The binder covered a mixed surface on a bacterial papain-family cysteine protease: a partly hydrophobic patch of strands, the loops beside it, and a helical stretch rich in lysine and glutamate. Every structure and binding effect described here was computed, and none was measured.

Target: MAQHLNQMKGCLASGYPFIIGFAVYESFESKKVAETGHAPMPAHAEKMLGGHCVLVVGYDDAHQRFILRNSWGVAWGMEGYFTLPYGYLMDPNLSSDFWTIRLVAA

Starting antibody Fv: VH: QVQLVQSGAEVKETGESLNISCKVSGNSDSISITSWVRQMPGNGLEWMGRILPGISVTNYRPSFQGHVTISADKSTSTAYLQWRSLKASDTAMYYCARREYSYDDDDDEPLLKMIWGQGTMVTVSS VL: EIVMTQSPLTLPVTPGAPASISCRSSQSLVAGNGVIGLDWYLQKPGQSPQLLIYLLSNRASGVPDRFSGSGSGTDFTLKISRVEAEDVGVYYCMQRFEAPDFGQGTRLEIK

Predicted starting complex, target first:
Amino acid sequence: MAQHLNQMKGCLASGYPFIIGFAVYESFESKKVAETGHAPMPAHAEKMLGGHCVLVVGYDDAHQRFILRNSWGVAWGMEGYFTLPYGYLMDPNLSSDFWTIRLVAA
Amino acid sequence: QVQLVQSGAEVKETGESLNISCKVSGNSDSISITSWVRQMPGNGLEWMGRILPGISVTNYRPSFQGHVTISADKSTSTAYLQWRSLKASDTAMYYCARREYSYDDDDDEPLLKMIWGQGTMVTVSS
Amino acid sequence: EIVMTQSPLTLPVTPGAPASISCRSSQSLVAGNGVIGLDWYLQKPGQSPQLLIYLLSNRASGVPDRFSGSGSGTDFTLKISRVEAEDVGVYYCMQRFEAPDFGQGTRLEIK
């Protein structure tokens, strides 16, 4: 767990964003998340609504959250960005398909 | 009590460089976005660009792209607006504005807070 | 570029009377998830701007409930139910897309 977290943070600190798929639950589509961009861990009884593919671009250690870019426009969230708790990306039931963006034209 | 304190007024000549600053003071532990807004004398507000310091992403209005640089120093909680070569049309008031996004609603505080600096007057003579 | 057109440009009001400011956008401000990206700002004389309303109808911190925002699509309205002397200043609408655009401003004056 801690080694995976440090590897993700190390990748971001080196300037390499990465793609994830994450499980979208009811709380993610709340008005509060649309206004602030801060998504909670899903509560025990929430229904899963589907999967969503997003770019992880940074982290905030003070609040233990990753920073991600959404594709739902700049009026959503934090001018198009949002945050997930570290636990969201460390739980294989909530996130998967981690993929670094290394542009071949680099 | 979070406040934005901008650097003082500037009187410059065309072709000179300039760096003005916007420092966050007080307690803030929320993720934020800092924007720069220009107000030319007698005119309305014009968004110039923004920075998200946690990820070092900047976006500019196309008309300012290449003319100004927006940056931030996380260790001093300071954002900057920089010109390499000033024009007379750069004479204006410049505001920084910080948008904070609350993580927690345990208090009766609003989820979104927005704070403006006091402004920096820049006068450029030719 | 989204053109933001406000009316009226000058609005003289008697204290205690209601006021209404119109803002029209050249394109829809409805984002793909239904969020409406329209904010309102007030710049009081000699002061920095301050946020009044965000995302169509949400009041910012410290904004009295006499201020309300509404609208749909491309037509938006800021209402003040009872104008007070402290409400004097220039009101701006702003669209919240990649390069935000402000309206030209509405100067509210007490008669």

Numbering runs sequentially along each chain. Binder residues are marked VH or VL, and each variant was compared with the template, the best design up to that point.

VH I31V/I33M decreased predicted affinity. In CDR-H1, VH I31 had rested against target D60, I67 and M78, and VH I33 against target M78 and E79. The variant had no reliable pose, so its contacts could not be read. A shorter valine or a more flexible methionine may have loosened the fit around target M78.

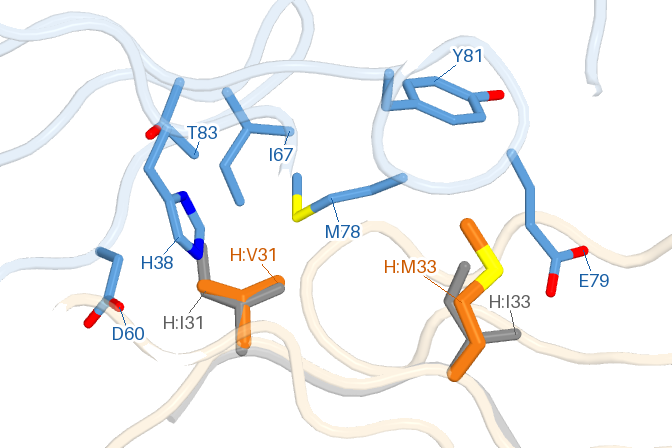
VH I31V/I33M near target I67, M78 and E79, with old side chains in gray, new ones in orange and target residues in blue. These views use one predicted model apiece and draw its polar contacts as dashes; only those that persist from model to model count as bonds in the text.

VH R50K/Y103H was expected to hurt badly. VH R50 in CDR-H2 had formed a salt bridge with target E79, while VH Y103 in CDR-H3 had hydrogen-bonded to target D60 and lain against target H38, H63 and R65. Both replacements have less reach, but with no dependable pose the cause stayed uncertain.

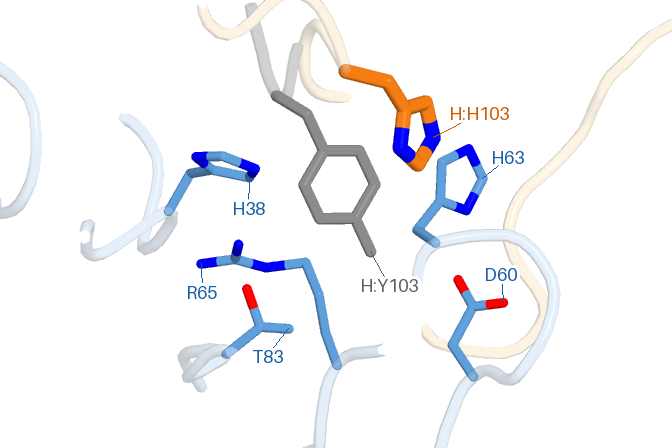
VH Y103H with target H38, D60, H63 and R65.

With VH D104S, predicted affinity increased, and this became the template. The CDR-H3 aspartate had made no steady contact, whereas the serine hydrogen-bonded through its backbone to target K32. Since any residue has a backbone, the benefit was probably indirect: removing one charge from a run of acidic residues may have let the loop settle differently.

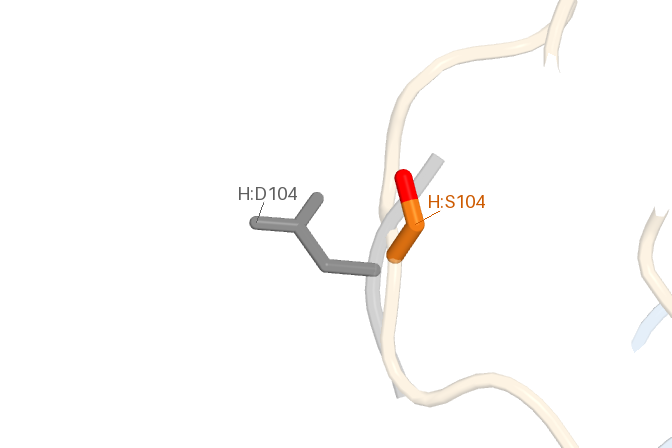
VH D104S, with no target residue near enough to draw.

VH Y103R/L111F brought a large decrease in predicted affinity. It removed the tyrosine that bonded to target D60 and enlarged the CDR-H3 leucine that lay against target K32 and T36. No trustworthy pose emerged. Arginine might pair with D60 but would also approach the positive target R65, and the phenylalanine could equally have been at fault.

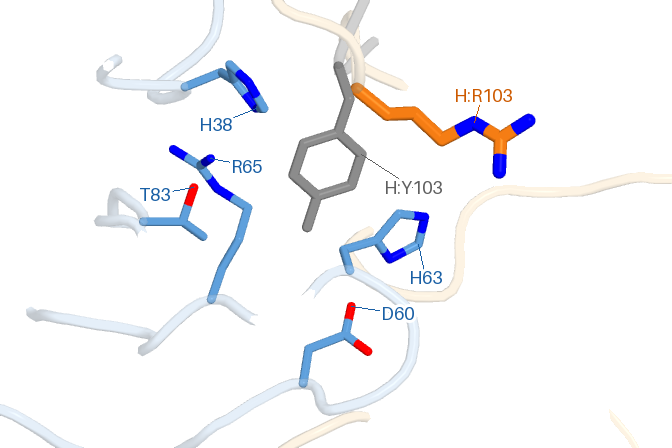
VH Y103R with target H38, D60, H63 and R65.

VL N33F/R96W left predicted affinity about the same. In CDR-L1, phenylalanine kept the asparagine's contact with target W72 and also reached target E29. In CDR-L3, tryptophan leaned on target E79, where arginine had only grazed target V74, A75 and E79. Both rings met carboxylates, which are poor partners for hydrophobic surface, perhaps explaining the lack of gain.

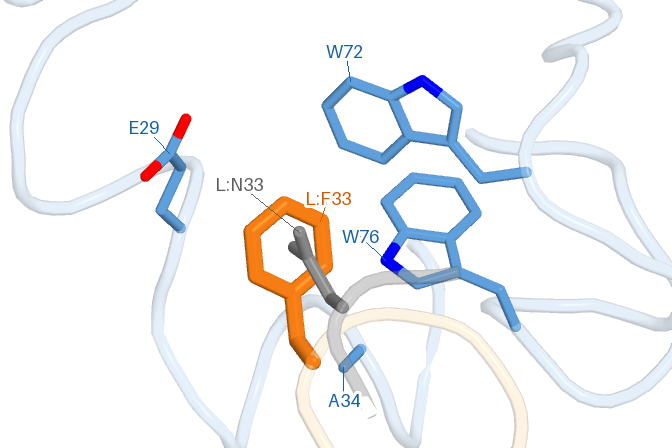
VL N33F with target E29, A34, W72 and W76.

VL G32M/F97Y was expected neither to help nor to hurt. The CDR-L1 glycine's backbone hydrogen bond to the backbone of target W72 gave way to methionine packing against that residue, possibly an even trade. At VL 97 in CDR-L3, tyrosine skimmed target V74 just as phenylalanine had.

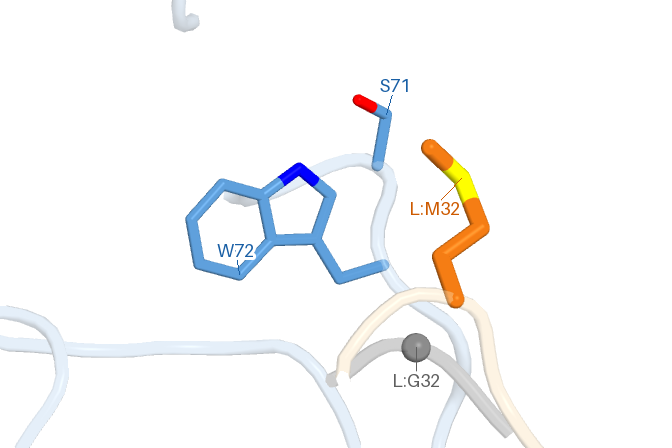
VL G32M beside target S71 and W72.

Predicted affinity decreased with VH I33L/Y101F. Leucine kept the contacts with target M78 and E79. Phenylalanine, in CDR-H3, stayed against target T36 and H38 but lost the tyrosine's contact with target M78 and its backbone hydrogen bond to H38. VH D29, VH L111 and VL V35 also lost contacts, with target H63, T36 and A75 respectively. That suggested a broad shift, which this pair alone could not assign to either swap.

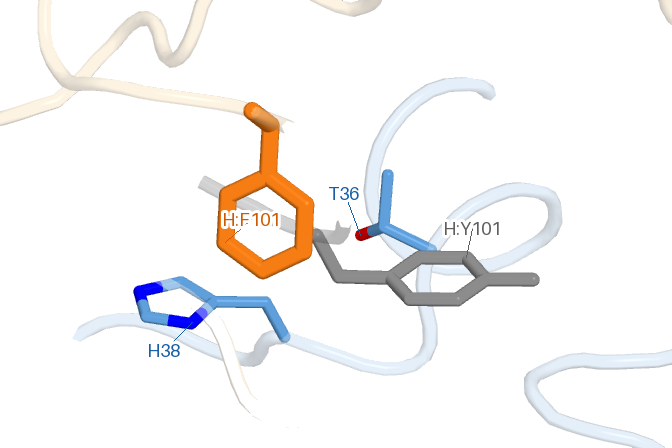
VH Y101F with target T36 and H38, the old binder laid onto the new pose.

VH L52F/VL F97K increased predicted affinity greatly and was carried forward. The CDR-H2 leucine had touched only target Y81, while phenylalanine spanned target I67, M78 and Y81, a hydrophobic cluster well suited to a ring. The lysine merely brushed target V74 and A75. Elsewhere, VL Y54 gained a hydrogen bond to target E35, and VH Y101 stopped packing against target H38. Fuller coverage of the cluster was a plausible explanation, though neither swap was tested alone.

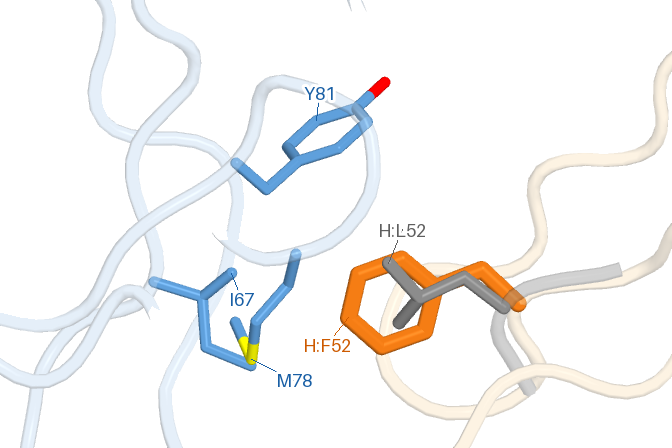
VH L52F with target I67, M78 and Y81.

For VH D107T/VL G37Q, predicted affinity fell steeply. In CDR-H3, threonine gave up the aspartate's faint contact with target K32. In CDR-L1, glutamine pressed on target A75, which glycine had scarcely reached. Despite gains elsewhere, including a salt bridge from VH R99 to target E79, VL N33 lost target W72, VL V35 lost target A75, and VH Y103 lost its bond to target D60. The added bulk may have displaced CDR-L1, although the lost charge could also have mattered.

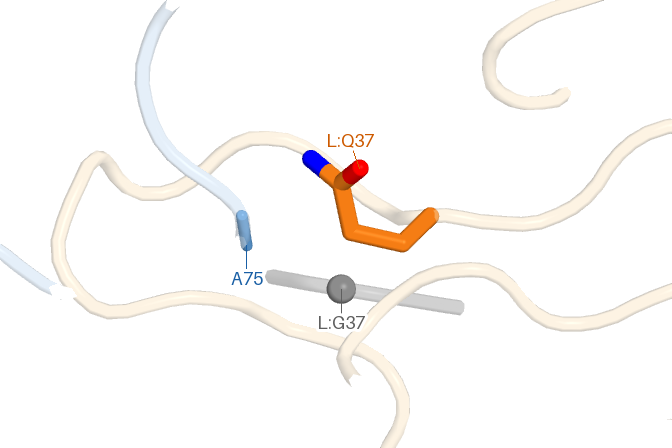
VL G37Q beside target A75.

VH Y103S, on its own, was expected to hurt. Serine made no steady contact, forfeiting the hydrogen bond to target D60 and the packing against target H38, H63 and R65. Nearby VH Y101 regained packing on H38 but lost its backbone bond there and its contact with target M78. The long aromatic side chain seemed to anchor this part of CDR-H3.

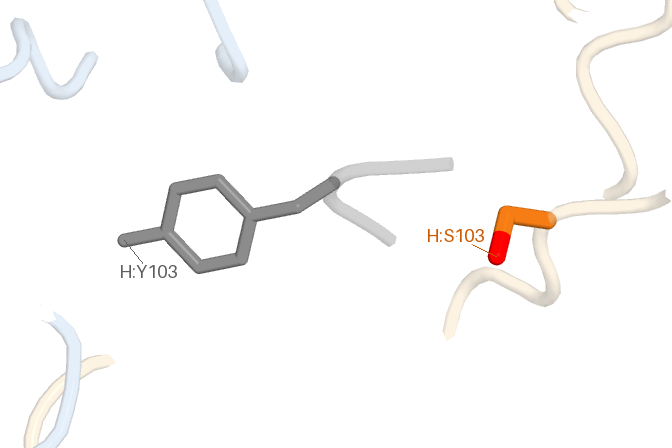
VH Y103S, the old binder laid onto the new pose, with no target residue near enough to draw.

VH Y101F alone made no real difference to predicted affinity. Like tyrosine, phenylalanine lay against target T36 and M78 and bonded through its backbone to target H38. The hydroxyl therefore looked dispensable. This cast suspicion on VH I33L in the earlier pair, though the template had changed since.

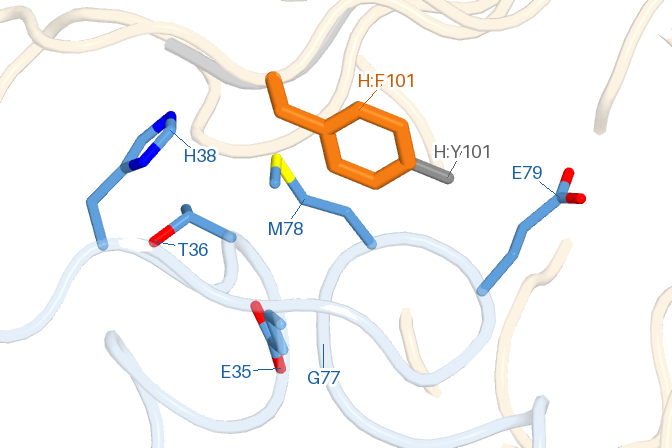
VH Y101F with target T36, H38 and M78.

Predicted affinity also held steady with VL G32S/Y54R. Serine lost the glycine's backbone bond to target W72 and only grazed it, and VL R96 lost a backbone bond to target A75. At framework position VL 54, a salt bridge to target E35 replaced the tyrosine's hydrogen bond and packing. The effects may have cancelled, or each may have been small.

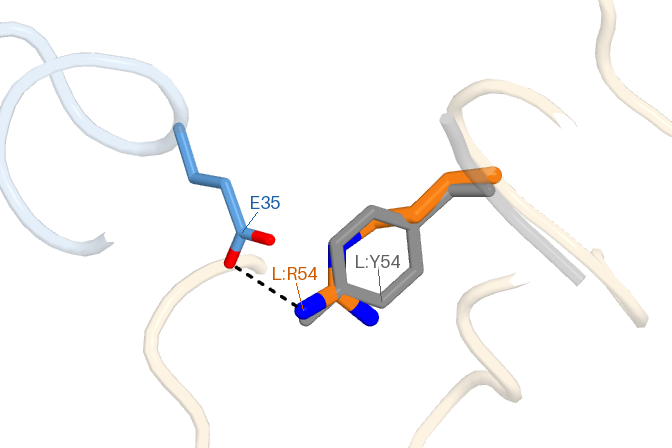
VL Y54R beside target E35.

VH I55L/VL G37Y was expected to hurt severely. The CDR-H2 leucine met the same target residues as isoleucine: V57, I67 and Y81. The tyrosine packed against target A75 and hydrogen-bonded to its backbone, yet VL N33 again lost target W72, VL V35 again lost A75, and VH F52 slipped off target I67. Two bulky replacements at VL 37 had now accompanied the same CDR-L1 losses, suggesting little room there, although neither was isolated.

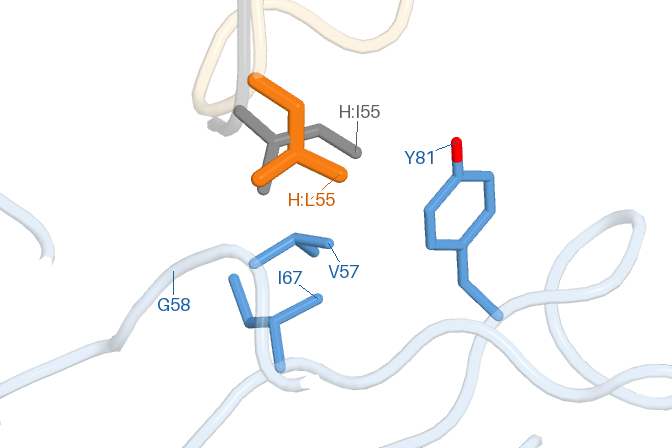
VH I55L with target V57, G58, I67 and Y81.

VH Y101F/VL N33R increased predicted affinity and became the template. Phenylalanine preserved the tyrosine's contacts. Arginine kept the asparagine's packing against target W72 and W76 and added a salt bridge to target E29. VH R99 also paired with target E79, while VH I33 lost target M78 and VL R96 lost its backbone bond to target A75. Because VH Y101F alone had been neutral on the same template, the arginine probably supplied the gain, offering E29 a charge that phenylalanine at VL 33 could not.

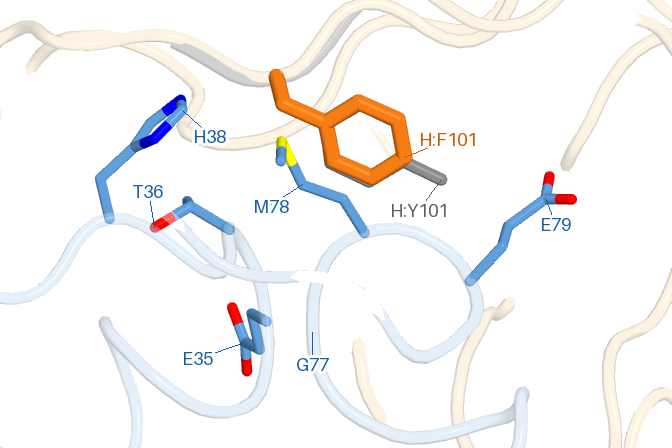
VH Y101F among target E35, T36, H38, M78 and E79.

On this template, VH Y103S decreased predicted affinity once more. Serine held none of the tyrosine's contacts, VH F101 lost target M78 and its backbone bond to target H38, and the bridge from VH R99 to target E79 disappeared. New CDR-H1 contacts with target D60, H63 and T83 apparently did not compensate.

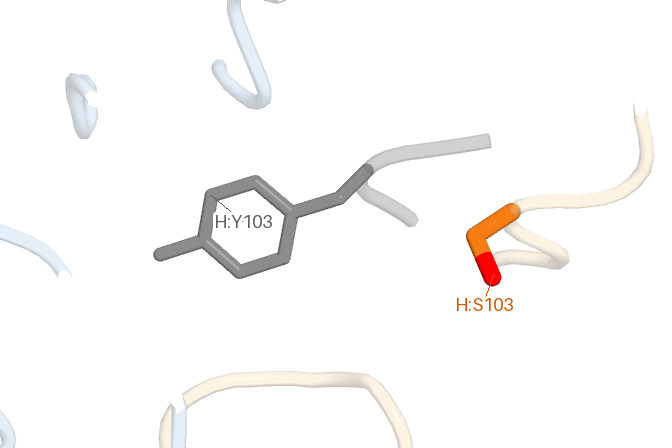
VH Y103S, with the old binder superposed on the new pose and no target residue close enough to show.

The best design carried VH L52F/Y101F/D104S and VL N33R/F97K. Its predicted affinity was far above that of the starting Fv, and its interface was modelled with confidence, although the bond from VH S104 to target K32 was no longer evident.

Final Fv: VH: QVQLVQSGAEVKETGESLNISCKVSGNSDSISITSWVRQMPGNGLEWMGRIFPGISVTNYRPSFQGHVTISADKSTSTAYLQWRSLKASDTAMYYCARREFSYSDDDDEPLLKMIWGQGTMVTVSS VL: EIVMTQSPLTLPVTPGAPASISCRSSQSLVAGRGVIGLDWYLQKPGQSPQLLIYLLSNRASGVPDRFSGSGSGTDFTLKISRVEAEDVGVYYCMQRKEAPDFGQGTRLEIK

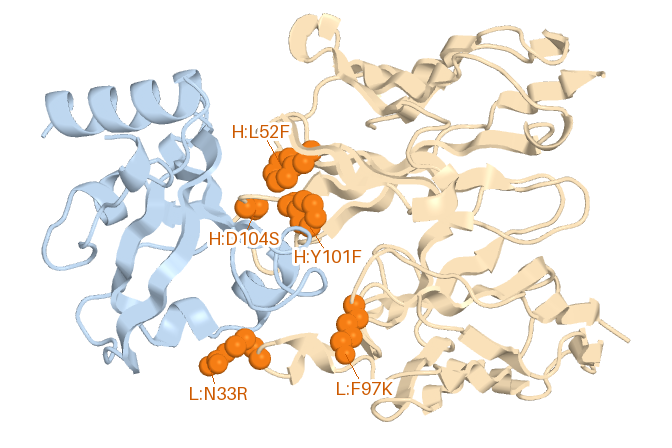
The whole final complex, with the target in pale blue, the binder in pale orange and side chains that differ from the start as orange spheres.

The predictions favored hydrophobic cover over target V57, I67, M78 and Y81, supplied by phenylalanine at VH 52 and isoleucines at VH 31 and 55. They favored tyrosine at VH 103, bonding to target D60 amid H38, H63 and R65, and accepted either tyrosine or phenylalanine at VH 101 against target T36 and M78. Arginines suited the acidic spots, with VL 33 facing target E29 beside the two tryptophans, and VH 50 and 99 facing target E79. Target E35 appeared to accept a hydrogen bond or a salt bridge from VL 54.

The clearest thing to avoid was replacing VH Y103, since every such variant lowered predicted affinity. Bulk at VL 37 and swaps at VH I33 also looked unfavorable, though that evidence came only from paired changes.